User: The target is a Chloroflexota 2-amino-4-hydroxy-6-hydroxymethyldihydropteridine diphosphokinase, possibly just one domain: MSLSTEVYVSIGSNVGDRLLNLKSAGSALKNISKSVEFSDVYISTARGFITQPEFFNAACKLTTILSPWNFLDQIRTIEKNHGRYRIFPNAPRSIDIDLILWGGFSVKTSVLEIPHPRFRERAFVLLPLMDLNPFAVDPITKNRIRDFLGEIGDGNRTESIGQFPL

The starting design is an 83-residue minibinder: DDKFERISDRVFKLVDADGDNFLDREEFYYLAIPFVLDAKVERKQQGLPEPTEEELIKRIRSFLANEEKREMMIQFVKHILKQ

Structure prediction before any mutation:
């Protein structure tokens, strides 16, 4: 009986040393997982007059024996603990970690929604996932994630800037 | 692992006594597995001994007392069994 599940997680940072933040998140994910594989790091820019710091995004393919709800709690703890890299008490979180896919499992509750409800429209999620598994399938729609990527316009440019820093 | 079976049996009996027969005995076995594994990981991270059976049963009962979490667990257990 195998209890391990293949899981996909999105990691993002748009404040401080963004590569160091991704590295820290990746190390923490490795510590709570049986195995990990990382995508390239991607940068997204918005067209027009937006001057916000650009997000660095990546994805992680991992295996875990944790439950989805405990794993969610673990990644929330990682996000909170990364605050030791914060400069100010009320600064935004330096790392965002989102649970995207949990094998073929799907659930929608107020406490947990898998697959992530907004992943299908986000190039900064889909492109890193393509690095990890170009044949990944959305268990709800049965579409491949590459099909969603083909439907996204080019209003937000998202491109690889290199390998994950682990 | 005999621990999964003992915990599953105790939880099943407690829930059956309450008249909440939302999962059968086999399904309860697969309910216990995530809680045992989650607790072991948490205790290892804290440098603490593995949890007792009583602690694990308490966690399961607390989780199942919330209706939405209970439904999530039912869907997860049925997903595992479909595989």
């Amino acid at each position: 009986m195998s209890l391990s599940t293949e899981v996909y997680v999105s990691i993002g940072s748009n404040v401080g040393d963004r590569l160091l933040n991704l590295k820290s998140a990746g190390s923490a994910l490795k510590n709570i997982s049986k195995s990990v594989e990382f995508s390239d790091v991607y940068i997204s820019t918005a067209r027009g007059f937006i001057t916000q710091p650009e997000f660095f995004n990546a994805a992680c393919k991992l295996t875990t024996i944790l439950s989805p709800w405990n794993f969610l709690d673990q990644i929330r703890t990682i996000e909170k603990n990364h605050g030791r890299y914060r400069i100010f008490p009320n600064a935004p979180r330096s790392i965002d970690i989102d649970l995207i896919l949990w094998g073929g499992f799907s659930v929608k509750t107020s406490v947990l929604e898998i697959p992530h409800p907004r992943f299908r429209e986000r190039a900064f999620v889909l492109l890193p996932l393509m690095d990890l598994n170009p044949f990944a399938v959305d268990p709800i729609t049965k579409n491949r994630i590459r099909d969603f990527l083909g439907e996204i316009g080019d209003g937000n440019r998202t491109e690889s800037i290199g390998q994950f820093p682990l | 692992d005999d621990k999964f079976e003992r915990i599953s049996d105790r939880v099943f009996k407690l829930v059956d006594a309450d008249g909440d027969n939302f999962l059968d005995r086999e399904e309860f076995y697969y309910l216990a597995i995530p809680f045992v594994l989650d607790a072991k990981v948490e205790r290892k991270q804290q440098g603490l001994p593995e949890p007792t059976e009583e602690e694990l049963i308490k966690r399961i009962r607390s989780f199942l007392a919330n209706e939405e979490k209970r439904e999530m667990m039912i869907q997860f257990v049925k997903h595992i069994l479909k595989q």

Where do they meet?

Model: Binder helix 2 runs along the target's Ile65 to Gln74 and reaches its N-terminus. Helix 4 covers the target's Pro68, Trp69 and the stretch from Gly104 to Leu112. All structures and outcomes here are computed predictions, not measurements.

User: The first round is p.Asp2Thr, in helix 1, where the binder's Asp2 has no steady target contact. Does it make a worse binder?

Model: No, predicted binding is about the same. Thr2 also makes no lasting contact, and the starting design stays.

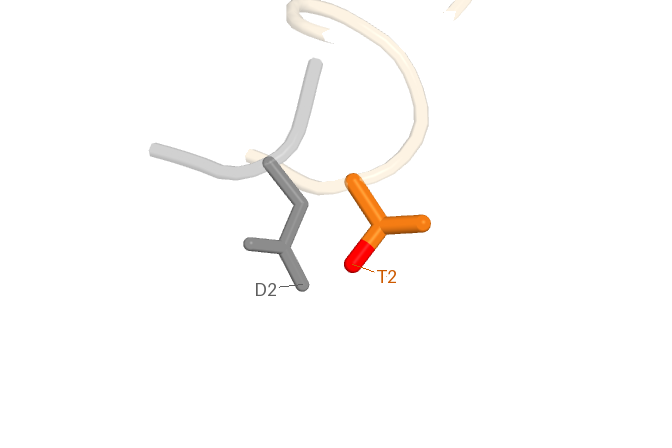
The p.Asp2Thr swap, old side chain gray and new orange, with no target residue (blue in other close-ups) near enough to draw. Dashes in these pictures mark polar contacts in a single prediction; the description keeps to bonds found in a majority of the models.

User: The binder's Tyr30 rests on the target's Met1, and its Met72 on Trp69, Val107, Val111 and Leu112. Is p.Tyr30Met/p.Met72Ile worth synthesizing for tighter binding?

Model: No, it is predicted to bind worse and is dropped. No reliable pose emerges. Isoleucine branches close to the backbone and may fit poorly, but either swap could be responsible.

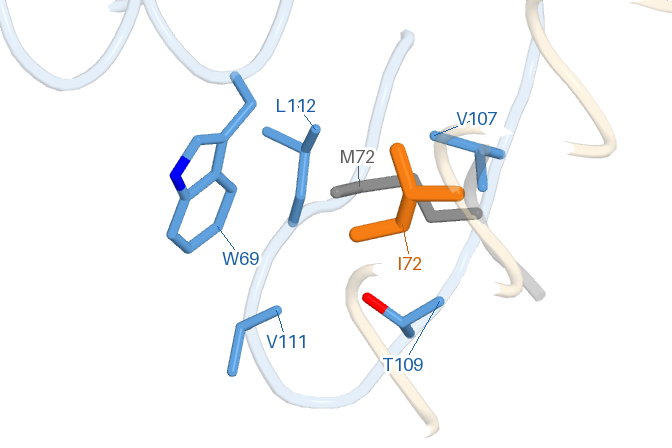
The p.Met72Ile swap with target Trp69, Val107, Thr109, Val111 and Leu112.

User: The binder's Leu37 touches target Ile65, and Phe63 in helix 3 touches Trp69. How does p.Leu37Glu/p.Phe63Leu affect the favourability of binding?

Model: It falls sharply in the prediction, so the pair is discarded. The pose is uncertain. A charge beside Ile65 or the loss of a ring against Trp69 could each be costly.

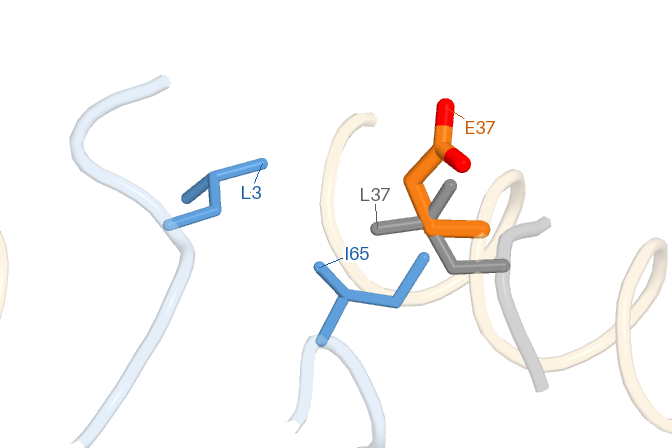
The p.Leu37Glu swap with target Leu3 and Ile65.

User: The binder's Phe76 sits against target Pro68, Trp69 and Phe105. What would you anticipate from p.Phe76Ile?

Model: A large predicted decline, with no dependable pose, so Phe76 stays. This cluster of rings probably needs a flat aromatic partner, which isoleucine cannot supply.

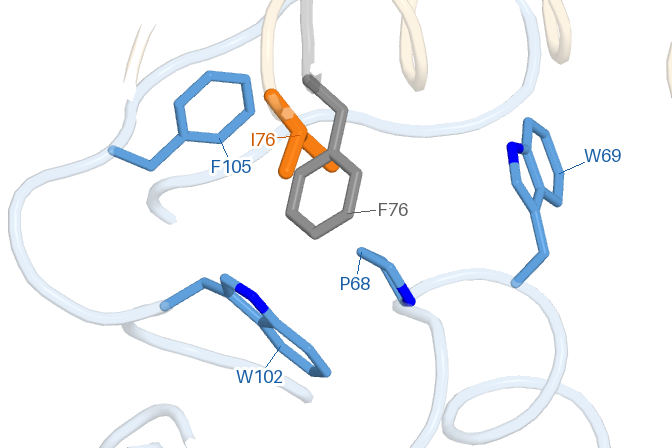
The p.Phe76Ile swap with target Pro68, Trp69, Trp102 and Phe105.

User: The binder's Met72 covers the hydrophobic patch by target Trp69, and His79 lies on Gly104 and Phe105. Does p.Met72Pro/p.His79Val weaken or strengthen the grip?

Model: It greatly weakens the predicted grip and is dropped. The binder cannot be placed reliably. Proline likely disrupts helix 4, though valine also removes a ring beside Phe105.

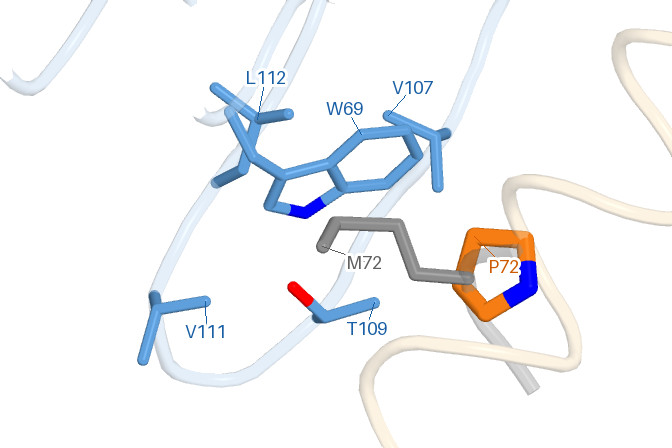
The p.Met72Pro swap with target Trp69, Val107, Thr109, Val111 and Leu112.

User: The binder's Asp38 hydrogen-bonds to the backbone and side chain of target Ser67 and touches Asn70. Does p.Asp38Trp undermine what already works?

Model: Yes, predicted binding is far worse, and no convincing pose forms. Tryptophan is probably too bulky for this polar spot and cannot accept those bonds. The starting design remains the best design so far.

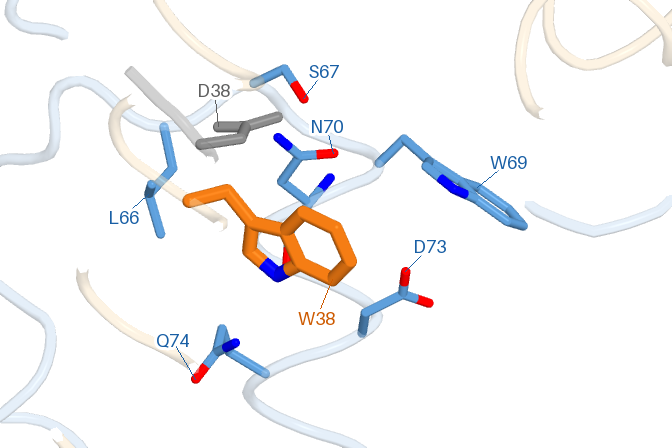
The p.Asp38Trp swap with target Leu66, Ser67, Trp69, Asn70, Asp73 and Gln74.

User: The binder's Val41, in helix 2, touches target Leu66. Is the binder worse after p.Val41Phe?

Model: No, it is predicted to bind better, and the swap is kept. Phe41 reaches Ile32 and Gln74 as well as Leu66. The ring seems to fill space valine leaves empty, outweighing lost contacts with target Leu3 and Ile65.

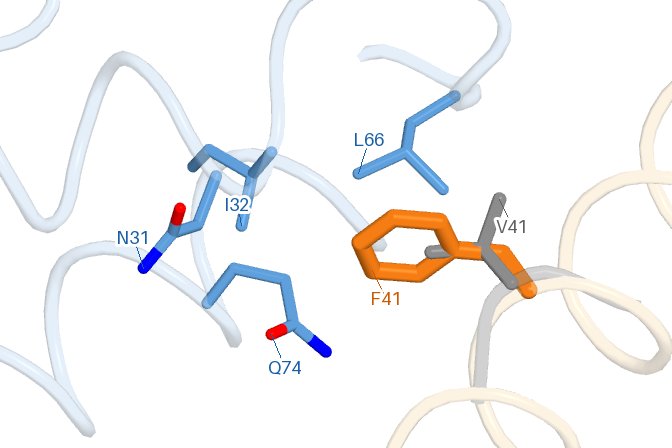
The p.Val41Phe swap with target Asn31, Ile32, Leu66 and Gln74.

User: Is p.His79Tyr worth making, given that the binder's His79 lies on target Gly104 and Phe105?

Model: Likely yes: predicted binding improves, and this becomes the best design so far. Tyr79 keeps both contacts and hydrogen-bonds to the Gly104 backbone, probably thanks to its longer reach.

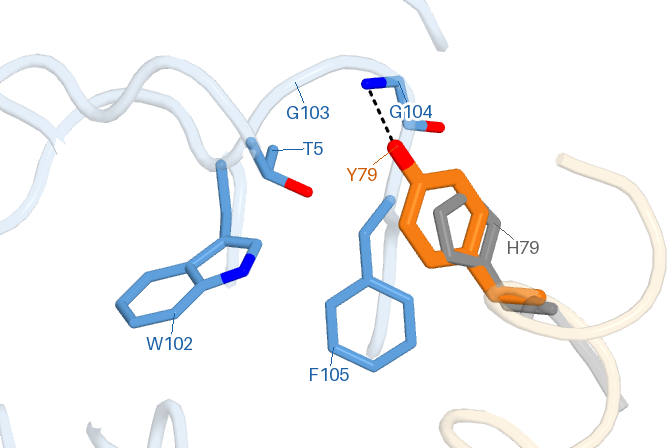
The p.His79Tyr swap with target Thr5, Trp102, Gly103, Gly104 and Phe105.

User: The binder's Asp38 bonds to target Ser67 and Asn70, while Phe76 meets Pro68, Trp69 and Phe105. What does p.Asp38Asn/p.Phe76Tyr do to the favourability of binding?

Model: The prediction barely moves, so the pair is not kept. Asn38 gives up the Ser67 and Asn70 bonds and forms one with Gln74. Tyr76 leaves Trp69 but bonds to Thr5 and Trp102. Gains and losses may cancel.

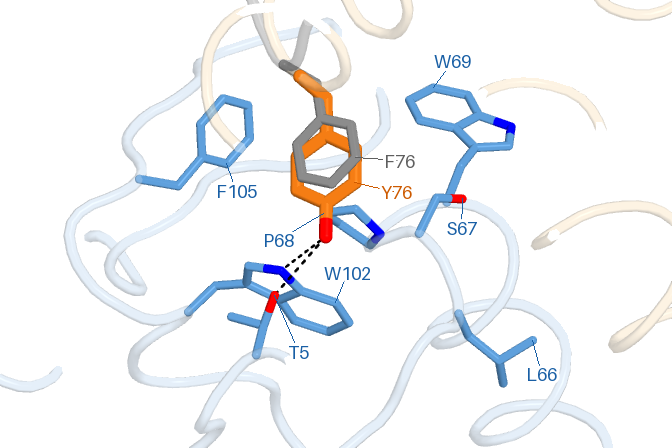
The p.Phe76Tyr swap with target Thr5, Leu66, Ser67, Pro68, Trp69, Trp102 and Phe105.

User: The binder's Phe41 contacts target Ile32, Leu66 and Gln74, and Tyr79 holds Gly104 and Phe105. What do you expect from p.Phe41Tyr/p.Tyr79Glu?

Model: A steep predicted decline, so both are dropped. There is no trustworthy pose. Glutamate removes the ring beside Phe105, and a hydroxyl at 41 may suit its greasy neighbours poorly, but the effects cannot be separated.

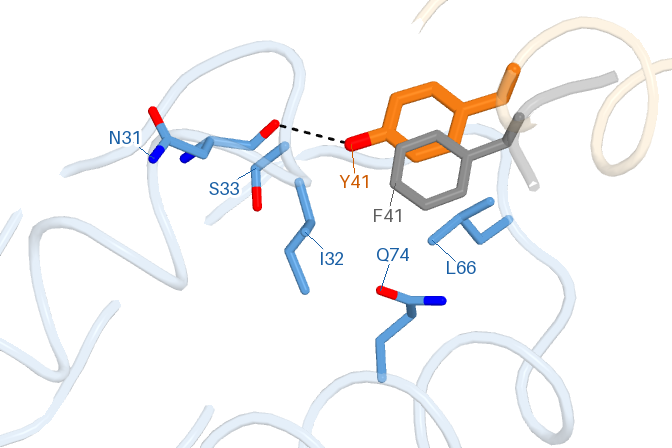
The p.Phe41Tyr swap with target Asn31, Ile32, Ser33, Leu66 and Gln74.

User: The binder's Glu68, in helix 4, touches target Thr109 and bonds to both backbone and side chain of Ser110. Does p.Glu68Met loosen or tighten the hold?

Model: It loosens the modelled hold greatly, so Glu68 stays. Met68 touches only Thr109, the binder shifts, and its Asp38 loses the Ser67 bonds. The carboxylate apparently anchors the whole pose.

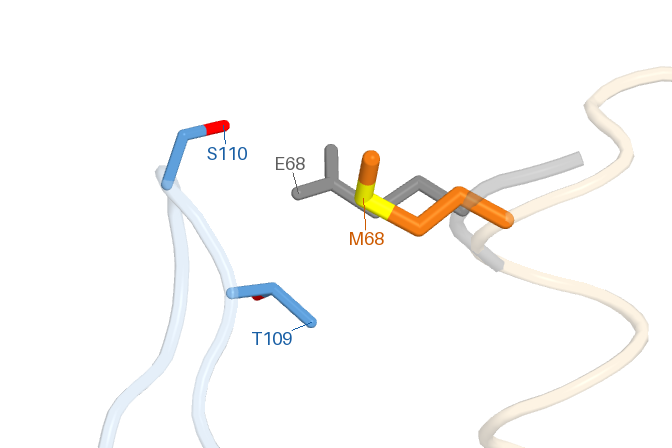
The p.Glu68Met swap with target Thr109 and Ser110.

User: The binder's Phe41 lies against target Ile32, Leu66 and Gln74, and Met72 now against Trp69, Val107, Thr109 and Leu112. Does p.Phe41Arg/p.Met72Leu undermine the best design so far?

Model: Yes, predicted binding is worse, and the pair is set aside. Arg41 bonds to the Asn31 backbone but leaves Leu66 and Gln74, while Leu72 trades Thr109 for Phe105 and Val111. Lost packing at 41 is a plausible cause, though not isolated.

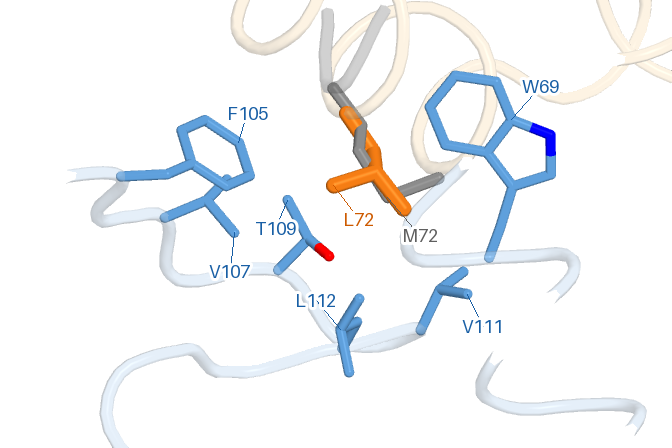
The p.Met72Leu swap with target Trp69, Phe105, Val107, Thr109, Val111 and Leu112.

User: The binder's Met73 leans on target Trp69, and Phe76 on Pro68, Trp69 and Phe105. Is binding worse after p.Met73Ala/p.Phe76Tyr?

Model: No, it is predicted to be better, and both carry forward. Tyr76 keeps those contacts and bonds to Trp102. Ala73 only grazes Trp69, which the binder's Phe35 now reaches. Extra room or the new bond could each help.

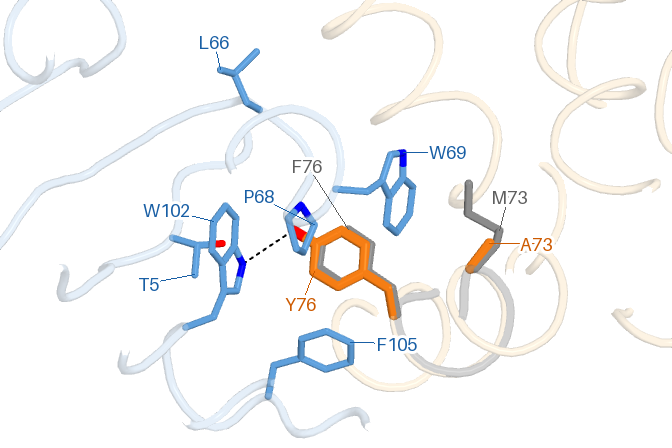
The p.Met73Ala/p.Phe76Tyr swaps with target Thr5, Leu66, Pro68, Trp69, Trp102 and Phe105.

User: The binder's Glu42 hydrogen-bonds to target Asn70. Is p.Glu42Asp worth synthesizing?

Model: Probably not; predicted binding looks unchanged, so Glu42 stays. The shorter acid still reaches Asn70, which may explain why, although the binder's Gln45 loses its bond to Gln74.

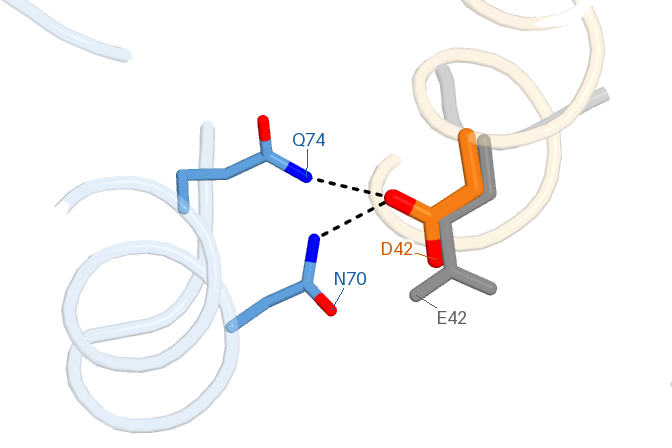
The p.Glu42Asp swap with target Asn70 and Gln74.

User: The binder's Pro34 grazes target Ser67, and Met72 contacts Trp69, Val107, Thr109, Val111 and Leu112. How does favourability respond to p.Pro34Ala/p.Met72Leu?

Model: It goes up in the prediction, making this the best design so far. Ala34 just brushes Leu3, and Leu72 exchanges Thr109 for Phe105. The binder's Glu71 picks up Thr109 and its Gln75 meets Phe105 and Val107, though Tyr76 loses the Trp102 bond. Leucine may fit the patch better, or alanine may relax helix 2.

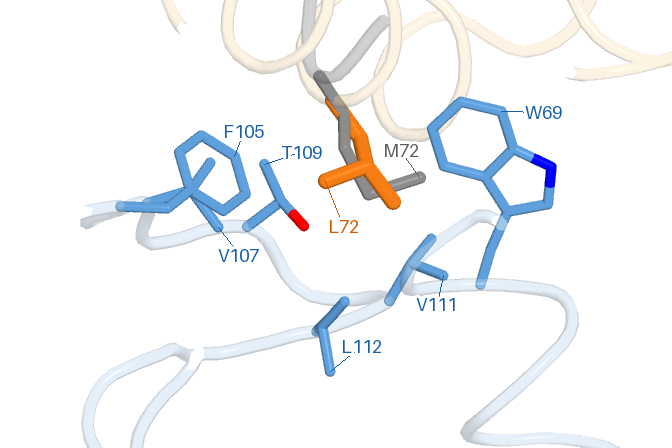
The p.Met72Leu swap with target Trp69, Phe105, Val107, Thr109, Val111 and Leu112.

User: The binder's Glu68 still bonds to the backbone and side chain of target Ser110. What would you anticipate from p.Glu68Asp?

Model: A large predicted decline, so it is dropped. Asp68 keeps the side-chain bond and touches Val111 but misses the backbone. Since methionine also fares badly, this position seems to need both glutamate's length and its carboxylate.

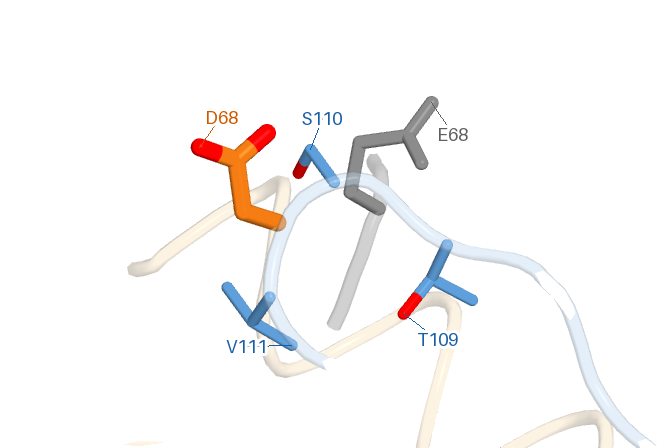
The p.Glu68Asp swap with target Thr109, Ser110 and Val111.

User: The binder's Glu42 bonds to target Asn70, and Ile80 scarcely reaches Leu3. Does p.Glu42Asp/p.Ile80Leu weaken or strengthen the grip?

Model: It weakens the predicted grip greatly, and neither is kept. The pose shifts, both new residues lack steady contacts, and packing on target Met1 and Leu3 is lost. Asp42 alone is neutral in an earlier design, so Leu80 or the combination is suspect, but the contacts do not show why.

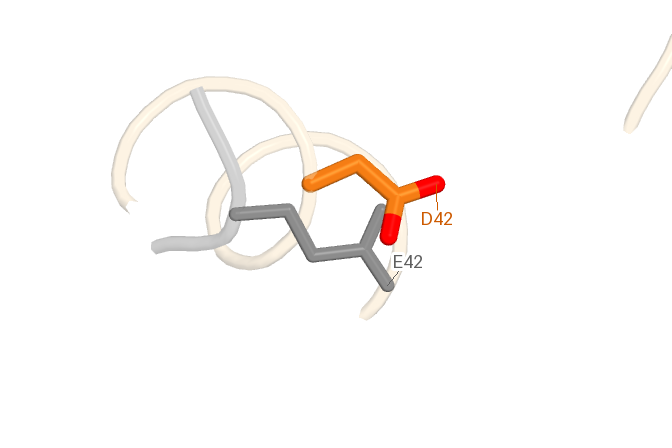
The p.Glu42Asp swap, with the old binder laid onto the new pose and no target residue near enough to draw.

User: Which design is best overall?

Model: The one carrying p.Pro34Ala/p.Val41Phe/p.Met72Leu/p.Met73Ala/p.Phe76Tyr/p.His79Tyr. It has a confidently modelled interface and is predicted to bind far better than the start.

Its sequence is: DDKFERISDRVFKLVDADGDNFLDREEFYYLAIAFVLDAKFERKQQGLPEPTEEELIKRIRSFLANEEKRELAIQYVKYILKQ

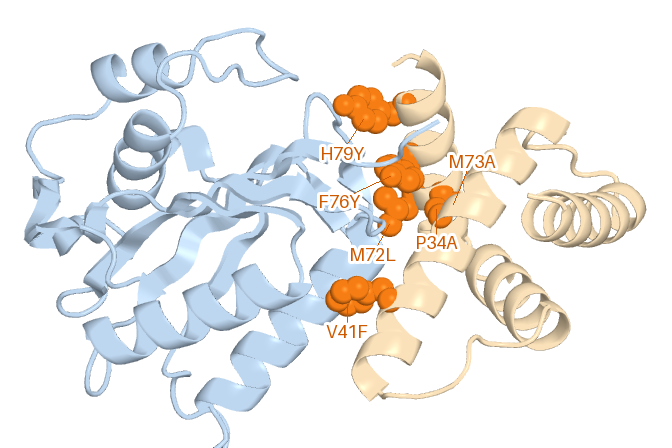
The final complex, target pale blue and binder pale orange, with side chains that differ from the start as orange spheres.

User: What does this target want from a binder?

Model: The predictions favor a hydrophobic core held between polar anchors. Binder position 76 wants an aromatic ring against target Pro68, Trp69 and Phe105, and 72 suits leucine or methionine on the neighbouring patch. Phe41 covers target Ile32 and Leu66, while Tyr79 offers a ring to Phe105 and a hydrogen bond to the Gly104 backbone. Alanines at 34 and 73 are favored only as parts of pairs.

The anchors are the binder's Glu68, at full length, on target Ser110, and a small polar residue at 38, where aspartate holds Ser67. Either acid at 42 can reach Asn70.

The predictions argue against bulk at 38, isoleucine at 76, and shortening or neutralizing Glu68. On weaker evidence from paired swaps, they also discourage proline or isoleucine at 72, charges at 37, 41 or 79, and losing the ring at 63.